A binder for this site on the polyketide cyclase from Deinococcus has to reconcile two kinds of chemistry. The surface offers leucine and isoleucine side chains, from strands and a helix, that are best covered by nonpolar groups. Around them lie acidic residues, a glutamine and exposed backbone, which need hydrogen-bond partners if they are taken out of water. The binder here is a nanobody of 116 residues. All structures and outcomes described come from computation, not experiment.

Target sequence: MWTYEHQAITTATPDALYRLWTNVTTWPEWNTDLQRADLRGAFTTGSHIDMLSAQGTLTLRLTDVQEHHAFTDEVELDGLHVRTTHRLDALPDGRTRITYRMEITGEHADTRGAEIGPAITGDFPDTVAALIRHAER

Starting nanobody: QLQLVESGGGLVQAGGSLRLSCTASGSVLLMGWFRQGPGKEREFVAVINWFFGSTYYVDSVKGRFTISRDNAKNTLYLQMNSLKSEDTAVYYCAAVDFGPSGHFYWGKGTRVTVSS

Here is the predicted structure of the unmutated complex.
């Protein structure tokens, strides 16, 4: 298994951040690599999110949704299972901790995950920072 | 179905530079470079997430190699500077396509020889 996580702290509330996540069509407003994002169905387990960039379409499958707290998506890549969990934790001082965590499992995932995982997760710091900037506006 | 066409290999002296190119025939999620030296197994060199632009390198090439993309030409580049004899290998372009289950595709390879 290969894993990676990025954490950041913000003054934005979990509810404000979660609304940005569930408002999928607005993702291009803070994620400039996206031309469009569309949610098929409600923001719940089993639904799909289609993301369009200049390079093509990437579809995420929601596999777990904890309202106002977390969601998980999964993608399969040639025998690997790529699971990403997005999590919000309220802190005692009123701030929020954001965690983006990836887990890659499957055939030879310890080696193959180390080869591709860093590229998939390499934008997590910038993406989280952009989300925070947008939420704190 | 996805085709990868590599170019830019050749003979170069140690300390020199080369630029490899790889053009993909369709949409890609990830693209990268692997290499296989004489008598060695294929090893990872560098990868770029085509969708988000993030990059990752094996430690032995960090600071010397730069992976980049040109979205308009659907082309991946590897700028190789400060080449060492240990960099001698066949360099393979690799890609993962956009699909419900991504597939790995490999180019035919381009030979890089670094002479001392």
């Amino acid at each position: 298994m290969w894993t990676y996580e990025h954490q950041a702290i913000t003054t934005a509330t979990p509810d404000a951040l979660y609304r940005l996540w569930t408002n999928v069509t607005t993702w291009p407003e803070w994620n400039t690599d996206l031309q469009r994002a569309d949610l098929r169905g409600a923001f719940t387990t089993g639904s799909h999110i289609d993301m369009l960039s200049a390079q093509g379409t990437l579809t995420l499958r929601l596999t777990d949704v904890q309202e106002h707290h977390a969601f998980t998506d999964e993608v399969e890549l040639d025998g690997l299972h790529v699971r990403t969990t997005h999590r919000l934790d309220a802190l005692p001082d009123g701030r929020t901790r954001i965690t983006y965590r990836m887990e890659i499992t499957g055939e030879h995932a310890d080696t193959r995950g180390a080869e591709i995982g860093p590229a998939i997760t390499g934008d997590f710091p910038d993406t989280v920072a952009a989300l925070i900037r947008h939420a704190e506006r | 179905q996805l085709q990868l066409v590599e170019s830019g290999g050749g003979l170069v002296q140690a300390g020199g530079s080369l630029r490899l190119s790889c053009t993909a025939s369709g949409s890609v999620l990830l693209m990268g470079w692997f290499r296989q030296g004489p008598g060695k197994e294929r090893e990872f060199v560098a990868v770029i997430n085509w969708f988000f632009g993030s990059t990752y390198y094996v430690d032995s090439v960090k600071g010397r190699f730069t992976i980049s993309r040109d979205n308009a030409k659907n082309t991946l580049y590897l700028q190789m500077n400060s080449l060492k004899s240990e960099d001698t290998a066949v360099y393979y372009c690799a890609a993962v396509d956009f699909g419900p289950s991504g597939h790995f595709y490999w180019g035919k390879g381009t030979r890089v020889t670094v002479s001392s």

Residues are numbered sequentially along each chain, not by an antibody scheme. Each step mutates the baseline, meaning the best nanobody design so far.

The first step combines p.Phe52Gly and p.Ser54Pro. Phe52 lies against target Asp33 and Asp123, while Ser54 touches target Gly122 and Asp123 and hydrogen-bonds to the backbone of Ala119. Predicted binding is essentially unchanged, and the baseline stays. The pose shifts, leaving Gly52 without a steady partner and Pro54 against Asp123. New contacts, including binder Trp50 with target Leu58, may offset the losses.

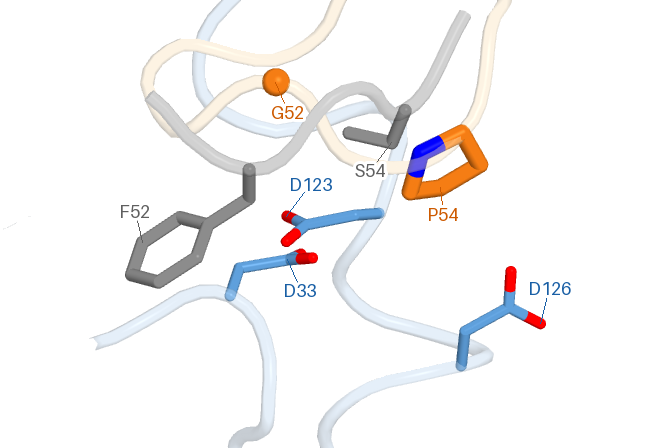
Mutations p.Phe52Gly and p.Ser54Pro near target Asp33 and Asp123, with the old binder overlaid on the new pose (old side chains gray, new orange, target residues blue). The close-ups each come from a single predicted structure, whose polar contacts are dashed; the description keeps to bonds found in a majority of the models.

Next come p.Leu29Tyr and p.Phe98Leu. Both original residues touch target Leu58, and Phe98 also meets Gln55 and Gly56. The variant is predicted to bind far more tightly and becomes the baseline. Tyr29 spans target Leu58 and Leu77, Leu98 keeps Gly56 and Leu58, and binder Ser54 gains a hydrogen bond to the target's Asp123 backbone. Covering both strand leucines plausibly helps, although the two mutations cannot be credited separately.

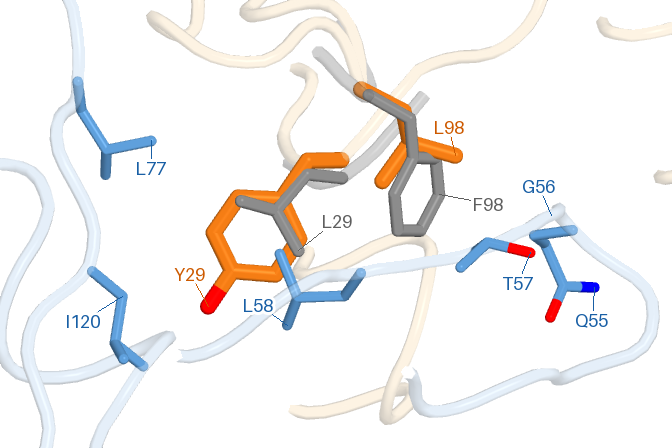
Mutations p.Leu29Tyr and p.Phe98Leu beside target Gly56, Leu58 and Leu77.

With p.Phe52Met and p.Ser101Gly, the changes fall on the ring beside target Asp33 and Asp123 and on a serine whose backbone hydrogen-bonds to that of target Asp78. The calculation strongly disfavors the pair. Met52 retains only Asp33, and Gly101 loses the backbone bond, merely grazing target Glu76. Glycine's flexibility may loosen this loop.

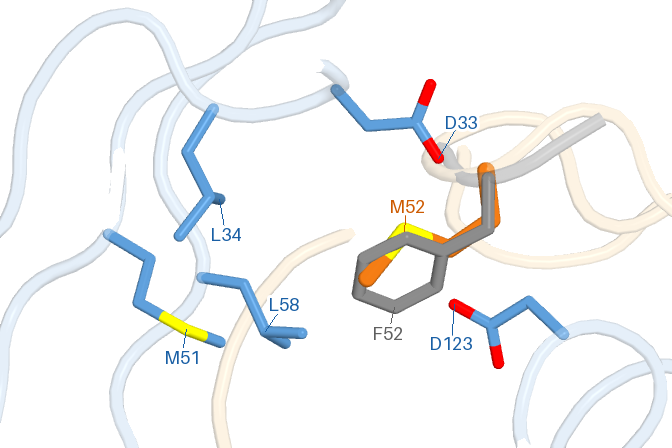
Mutation p.Phe52Met with target Asp33, Leu34 and Asp123.

The mutations p.Leu30Met and p.Ser101Trp replace a leucine resting on target Ile116 and Ile120 and, again, the serine paired with Asp78. A much weaker binder is expected. Met30 keeps both isoleucines, but Trp101 gives up the backbone bond and binder Tyr29 leaves target Leu77. The bulky indole may disturb the fit along the strand.

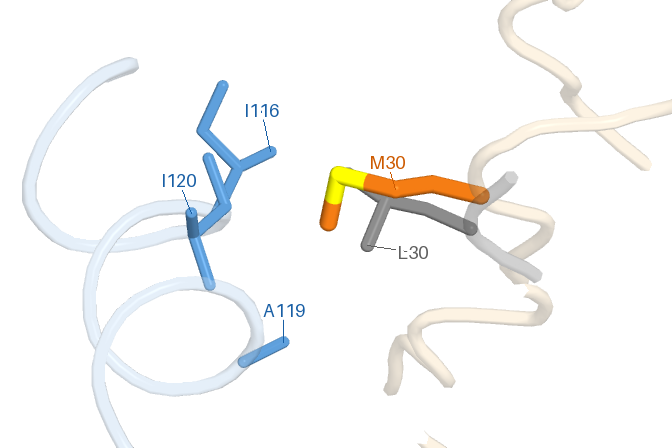
Mutation p.Leu30Met beside target Ile116, Ala119 and Ile120.

In the step pairing p.Phe52Ser with p.Ser54Asn, Phe52 starts against target Asp33 and Asp123, and Ser54 touches target Ala119 and Gly122 while bonding to the Asp123 backbone. The change is predicted to weaken binding. Ser52 makes only glancing contacts, and Asn54 keeps the packing without the hydrogen bond. Little seems to replace the surface that the ring covered.

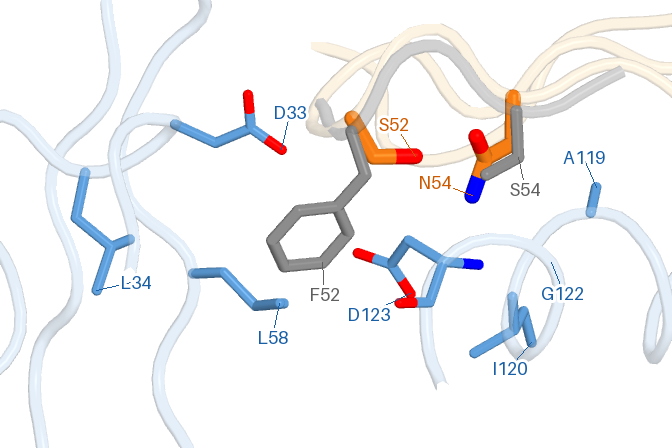
Mutations p.Phe52Ser and p.Ser54Asn near target Asp33, Ala119, Gly122 and Asp123.

Two positive charges arrive with p.Val47Lys and p.Phe52Arg, where valine meets target Ala119 and phenylalanine meets the same two aspartates. By the model, this variant is far less likely to bind. No reliable pose emerges, so contacts cannot explain the result. One possibility is that burying long, charged side chains costs more than the nearby acids repay.

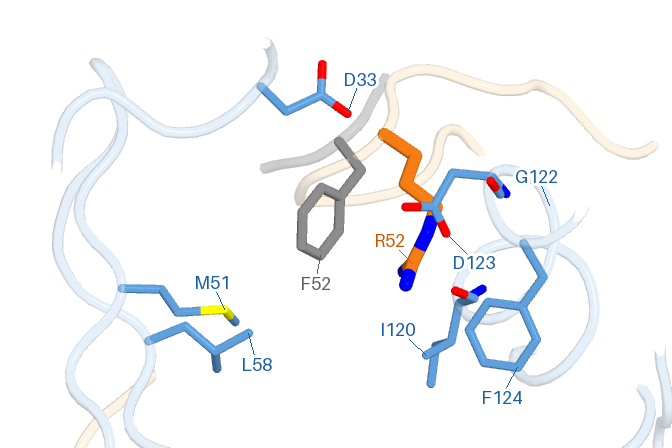
Mutation p.Phe52Arg, overlaid on the baseline pose, near target Asp33, Asp123 and Phe124.

The next step joins p.Phe52Ser to p.Leu98Ala, altering the ring at target Asp33 and Asp123 and the leucine on target Gly56 and Leu58. The variant is predicted to bind more weakly. Ser52 touches Asp123, while Ala98 only brushes target Thr57. Alanine is probably too short to cover Leu58, though its share of the loss is uncertain.

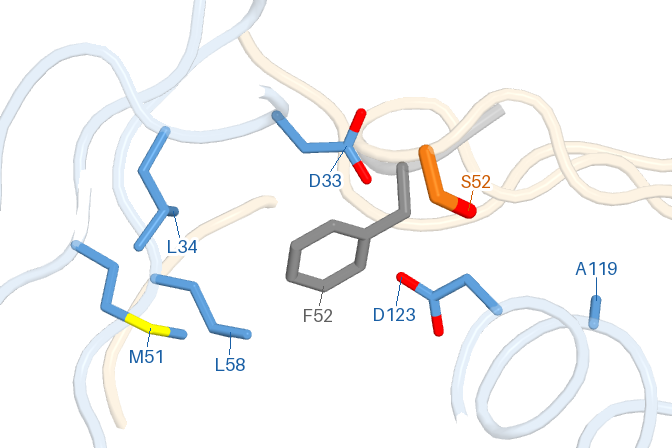
Mutation p.Phe52Ser with target Asp33, Ala119 and Asp123.

Tryptophan enters twice in p.Tyr29Trp and p.Val47Trp, replacing the tyrosine on target Leu58 and Leu77 and the valine on target Ala119. The calculation disfavors this combination. Trp29 trades Leu77 for target Val75 and Ile120, and Trp47 hydrogen-bonds to the target's Glu115 backbone. However, binder Asn49 and Ser54 lose their packing against Ala119, and Ser101 loses its bond to target Asp78. The large rings appear to make contacts at their neighbors' expense.

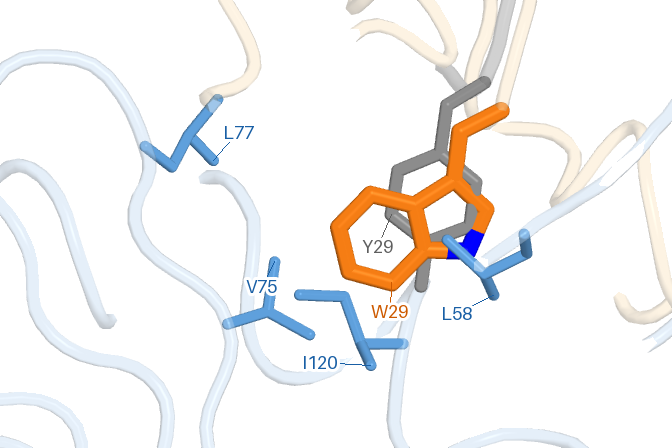
Mutation p.Tyr29Trp among target Leu58, Val75, Leu77 and Ile120.

The pair p.Asn49Val and p.Val96Tyr follows. Asn49 rests on target Ala119 and hydrogen-bonds to its backbone, whereas Val96 scarcely reaches target Leu77. Binding is predicted to weaken sharply, and the model cannot place the nanobody with confidence. Valine's side chain cannot form asparagine's hydrogen bond, but crowding by Tyr96 is also a possible cause.

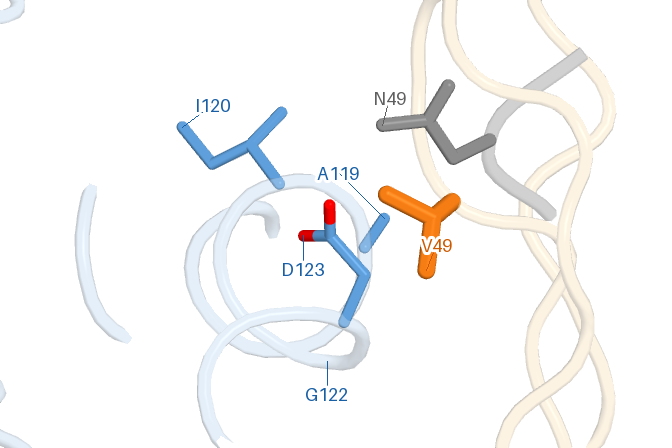
Mutation p.Asn49Val beside target Ala119, Ile120, Gly122 and Asp123.

With p.Tyr56Gln and p.Leu98Pro, the residues replaced are a ring on target Pro118 and the leucine on target Gly56 and Leu58. The result is expected to be a weaker binder. Gln56 keeps Pro118 and adds a hydrogen bond to the target's Ala114 backbone, but Pro98 only skims the strand and binder Tyr29 loses target Leu77. The new polar bond apparently does not make up for lost nonpolar packing.

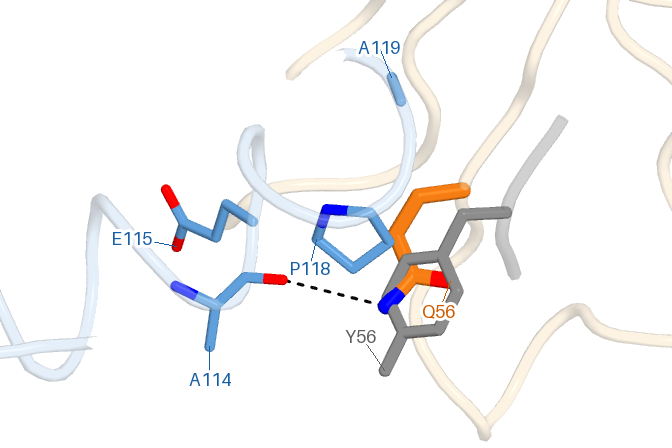
Mutation p.Tyr56Gln near target Ala114, Glu115 and Pro118.

Then p.Trp50Phe and p.Ser101Asn alter a ring against target Gln55 and the backbone partner of target Asp78. The calculation favors this variant, which becomes the baseline. Both new residues preserve the old contacts, while Gln55 gains hydrogen bonds from binder Asn71 and the Val28 backbone, plus packing from Leu98. A smaller ring may let the loops settle around the glutamine, although Asn101 could also contribute.

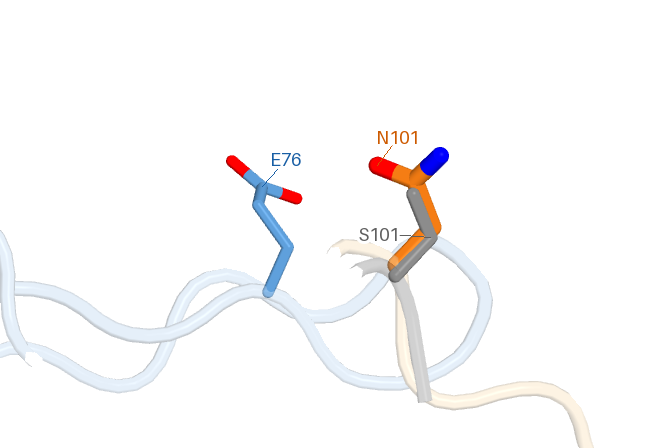
Mutation p.Ser101Asn with target Glu76.

The adjacent mutations p.Asn101Val and p.Gly102Tyr affect two residues that pair, backbone to backbone, with target Asp78. The variant is about as likely to bind, by the model, and is not carried forward. In a shifted pose, Val101 loses its bond, but Tyr102 pairs with target Glu76 and Asp78 and covers Leu58, Val75 and Leu77. Binder Tyr29 and Leu30 surrender nonpolar contacts, so gains and losses may cancel.

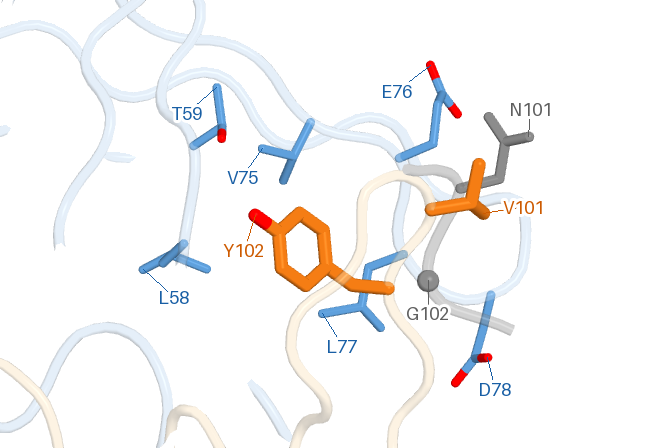
Mutations p.Asn101Val and p.Gly102Tyr beside target Leu58 and Val75 through Asp78.

Next are p.Ser27Tyr and p.Tyr56Leu. Ser27 hydrogen-bonds to the backbone of target Gln55, and Tyr56 lies on target Pro118. Much weaker binding is predicted. Tyr27 lies along target Gln55 to Thr57 without that bond, and binder Val28 loses its own bond to Gln55. Leu56 touches target Glu115 and Pro118. Disruption of the polar network is a plausible cause, as is removal of the ring at position 56.

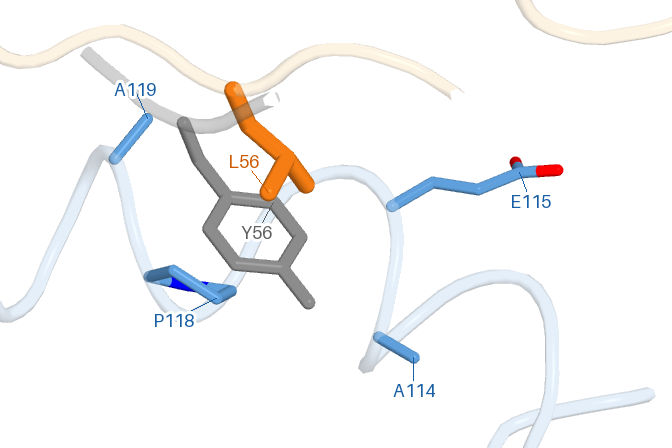
Mutation p.Tyr56Leu with target Glu115, Pro118 and Ala119.

The step with p.Tyr29Lys and p.Phe51Met replaces two rings that share target Leu58. Tyr29 also covers target Leu77 and Ile120, and Phe51 meets the target's Met51, Ser53 and Gln55 to Thr57. The calculation heavily disfavors the variant and finds no dependable pose. A lysine charge among nonpolar side chains is the likely difficulty, an inference from chemistry alone.

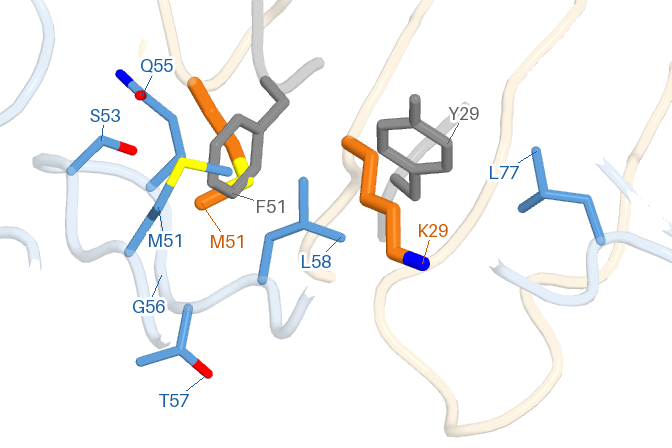
Mutations p.Tyr29Lys and p.Phe51Met near target Ser53, Gln55, Leu58 and Leu77.

Now p.Phe51Met is paired with p.Phe52Ser, changing the ring that stretches from target Met51 to Leu58 and its neighbor on target Asp33 and Asp123. This design is expected to be a stronger binder and becomes the baseline. Binder Met51 touches target Ser53, Gln55 and Leu58, Ser52 keeps Asp123, and binder Gly102 gains a backbone bond to target Glu76. Since Ser52 appears in two disfavored variants, its effect may depend on its neighbors, and the slimmer loop may seat better. Tolerance of methionine here also points to Lys29 as the previous step's problem.

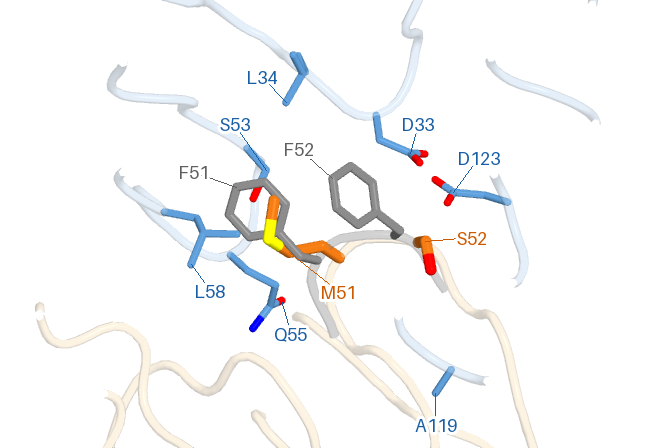
Mutations p.Phe51Met and p.Phe52Ser beside target Ser53, Gln55, Leu58 and Asp123.

The mutations p.Tyr29Phe and p.Ser52Tyr take the hydroxyl from the ring on target Leu58 and Leu77 and enlarge the residue on target Asp123. Together they are predicted to weaken binding. Phe29 keeps both leucines and adds target Ile120, Tyr52 adds target Asp33, and binder Met51 loses target Gln55. These contacts do not clearly explain the decline.

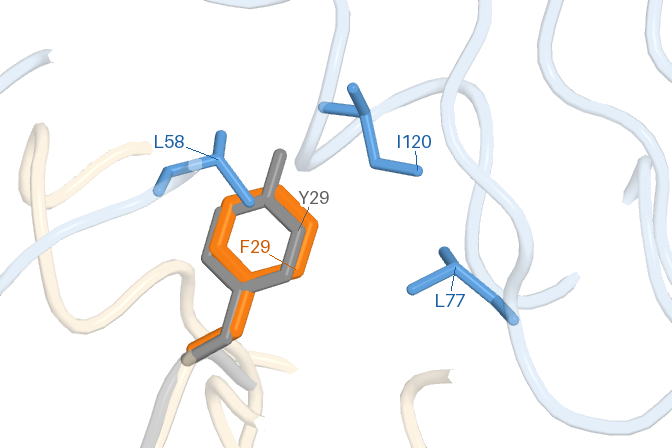
Mutation p.Tyr29Phe with target Leu58, Leu77 and Ile120.

In p.Val28His and p.Ser54Leu, the valine bonds through its backbone to target Gln55 and the serine touches target Ala119. The calculation shows no clear preference, so the baseline stands. The pose moves, with His28 bonding to the Gln55 backbone and Leu54 reaching target Asp123, Asp126 and Thr127. A new salt bridge between binder Arg42 and target Glu115 may help balance contacts lost by binder Ser27, Tyr29 and Leu30.

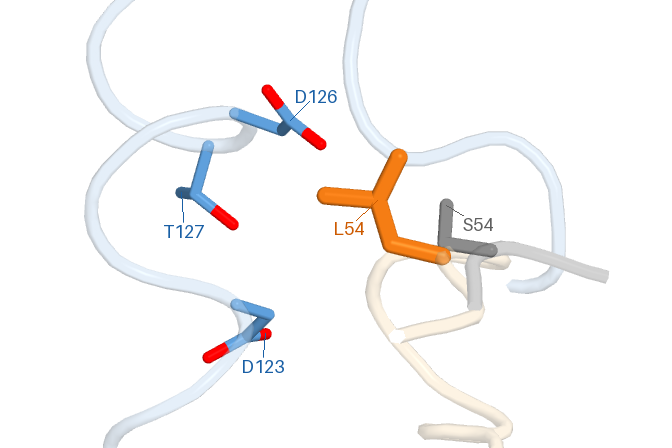
Mutation p.Ser54Leu near target Asp123, Asp126 and Thr127, with the old binder overlaid on the new pose.

The best design overall carries p.Leu29Tyr, p.Trp50Phe, p.Phe51Met, p.Phe52Ser, p.Phe98Leu and p.Ser101Asn. It is predicted to bind far more tightly than the starting nanobody, and its interface is modelled with confidence.

Final nanobody: QLQLVESGGGLVQAGGSLRLSCTASGSVYLMGWFRQGPGKEREFVAVINFMSGSTYYVDSVKGRFTISRDNAKNTLYLQMNSLKSEDTAVYYCAAVDLGPNGHFYWGKGTRVTVSS

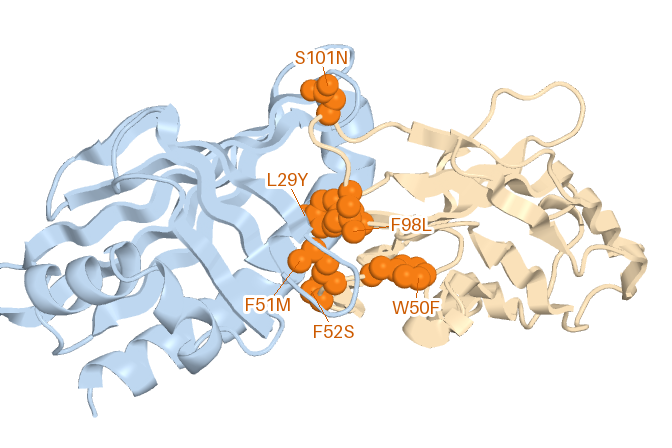
The final complex, with the target pale blue, the binder pale orange and side chains that differ from the start as orange spheres.

The predictions favor a binder that covers this target's nonpolar residues while keeping the hydrogen bonds around them. Binder Tyr29, Met51 and Leu98 converge on target Leu58, with the tyrosine extending to Leu77. Along the target helix, aliphatic binder residues at positions 30 and 47 cover Ile116, Ile120 and Ala119, and a tyrosine at 56 rests on Pro118. On the polar side, binder Asn49 bonds to the target's Ala119 backbone, and binder Ser27, Val28 and Asn71 bond to target Gln55, which also meets the phenylalanine at 50. The backbone of binder Asn101 and Gly102 pairs with target Glu76 and Asp78. Serine at binder position 52 is favored only alongside methionine at 51.

Because every step changes two residues, the cautions about single binder positions are inferences. The predictions argue against positive charge at 29, 47 or 52, tryptophans together at 29 and 47, and alanine or proline at 98. They also argue against giving up the hydrogen bonds at 27, 49 or 101 without compensation. Added contacts bring no predicted gain here when they displace too much of the existing fit.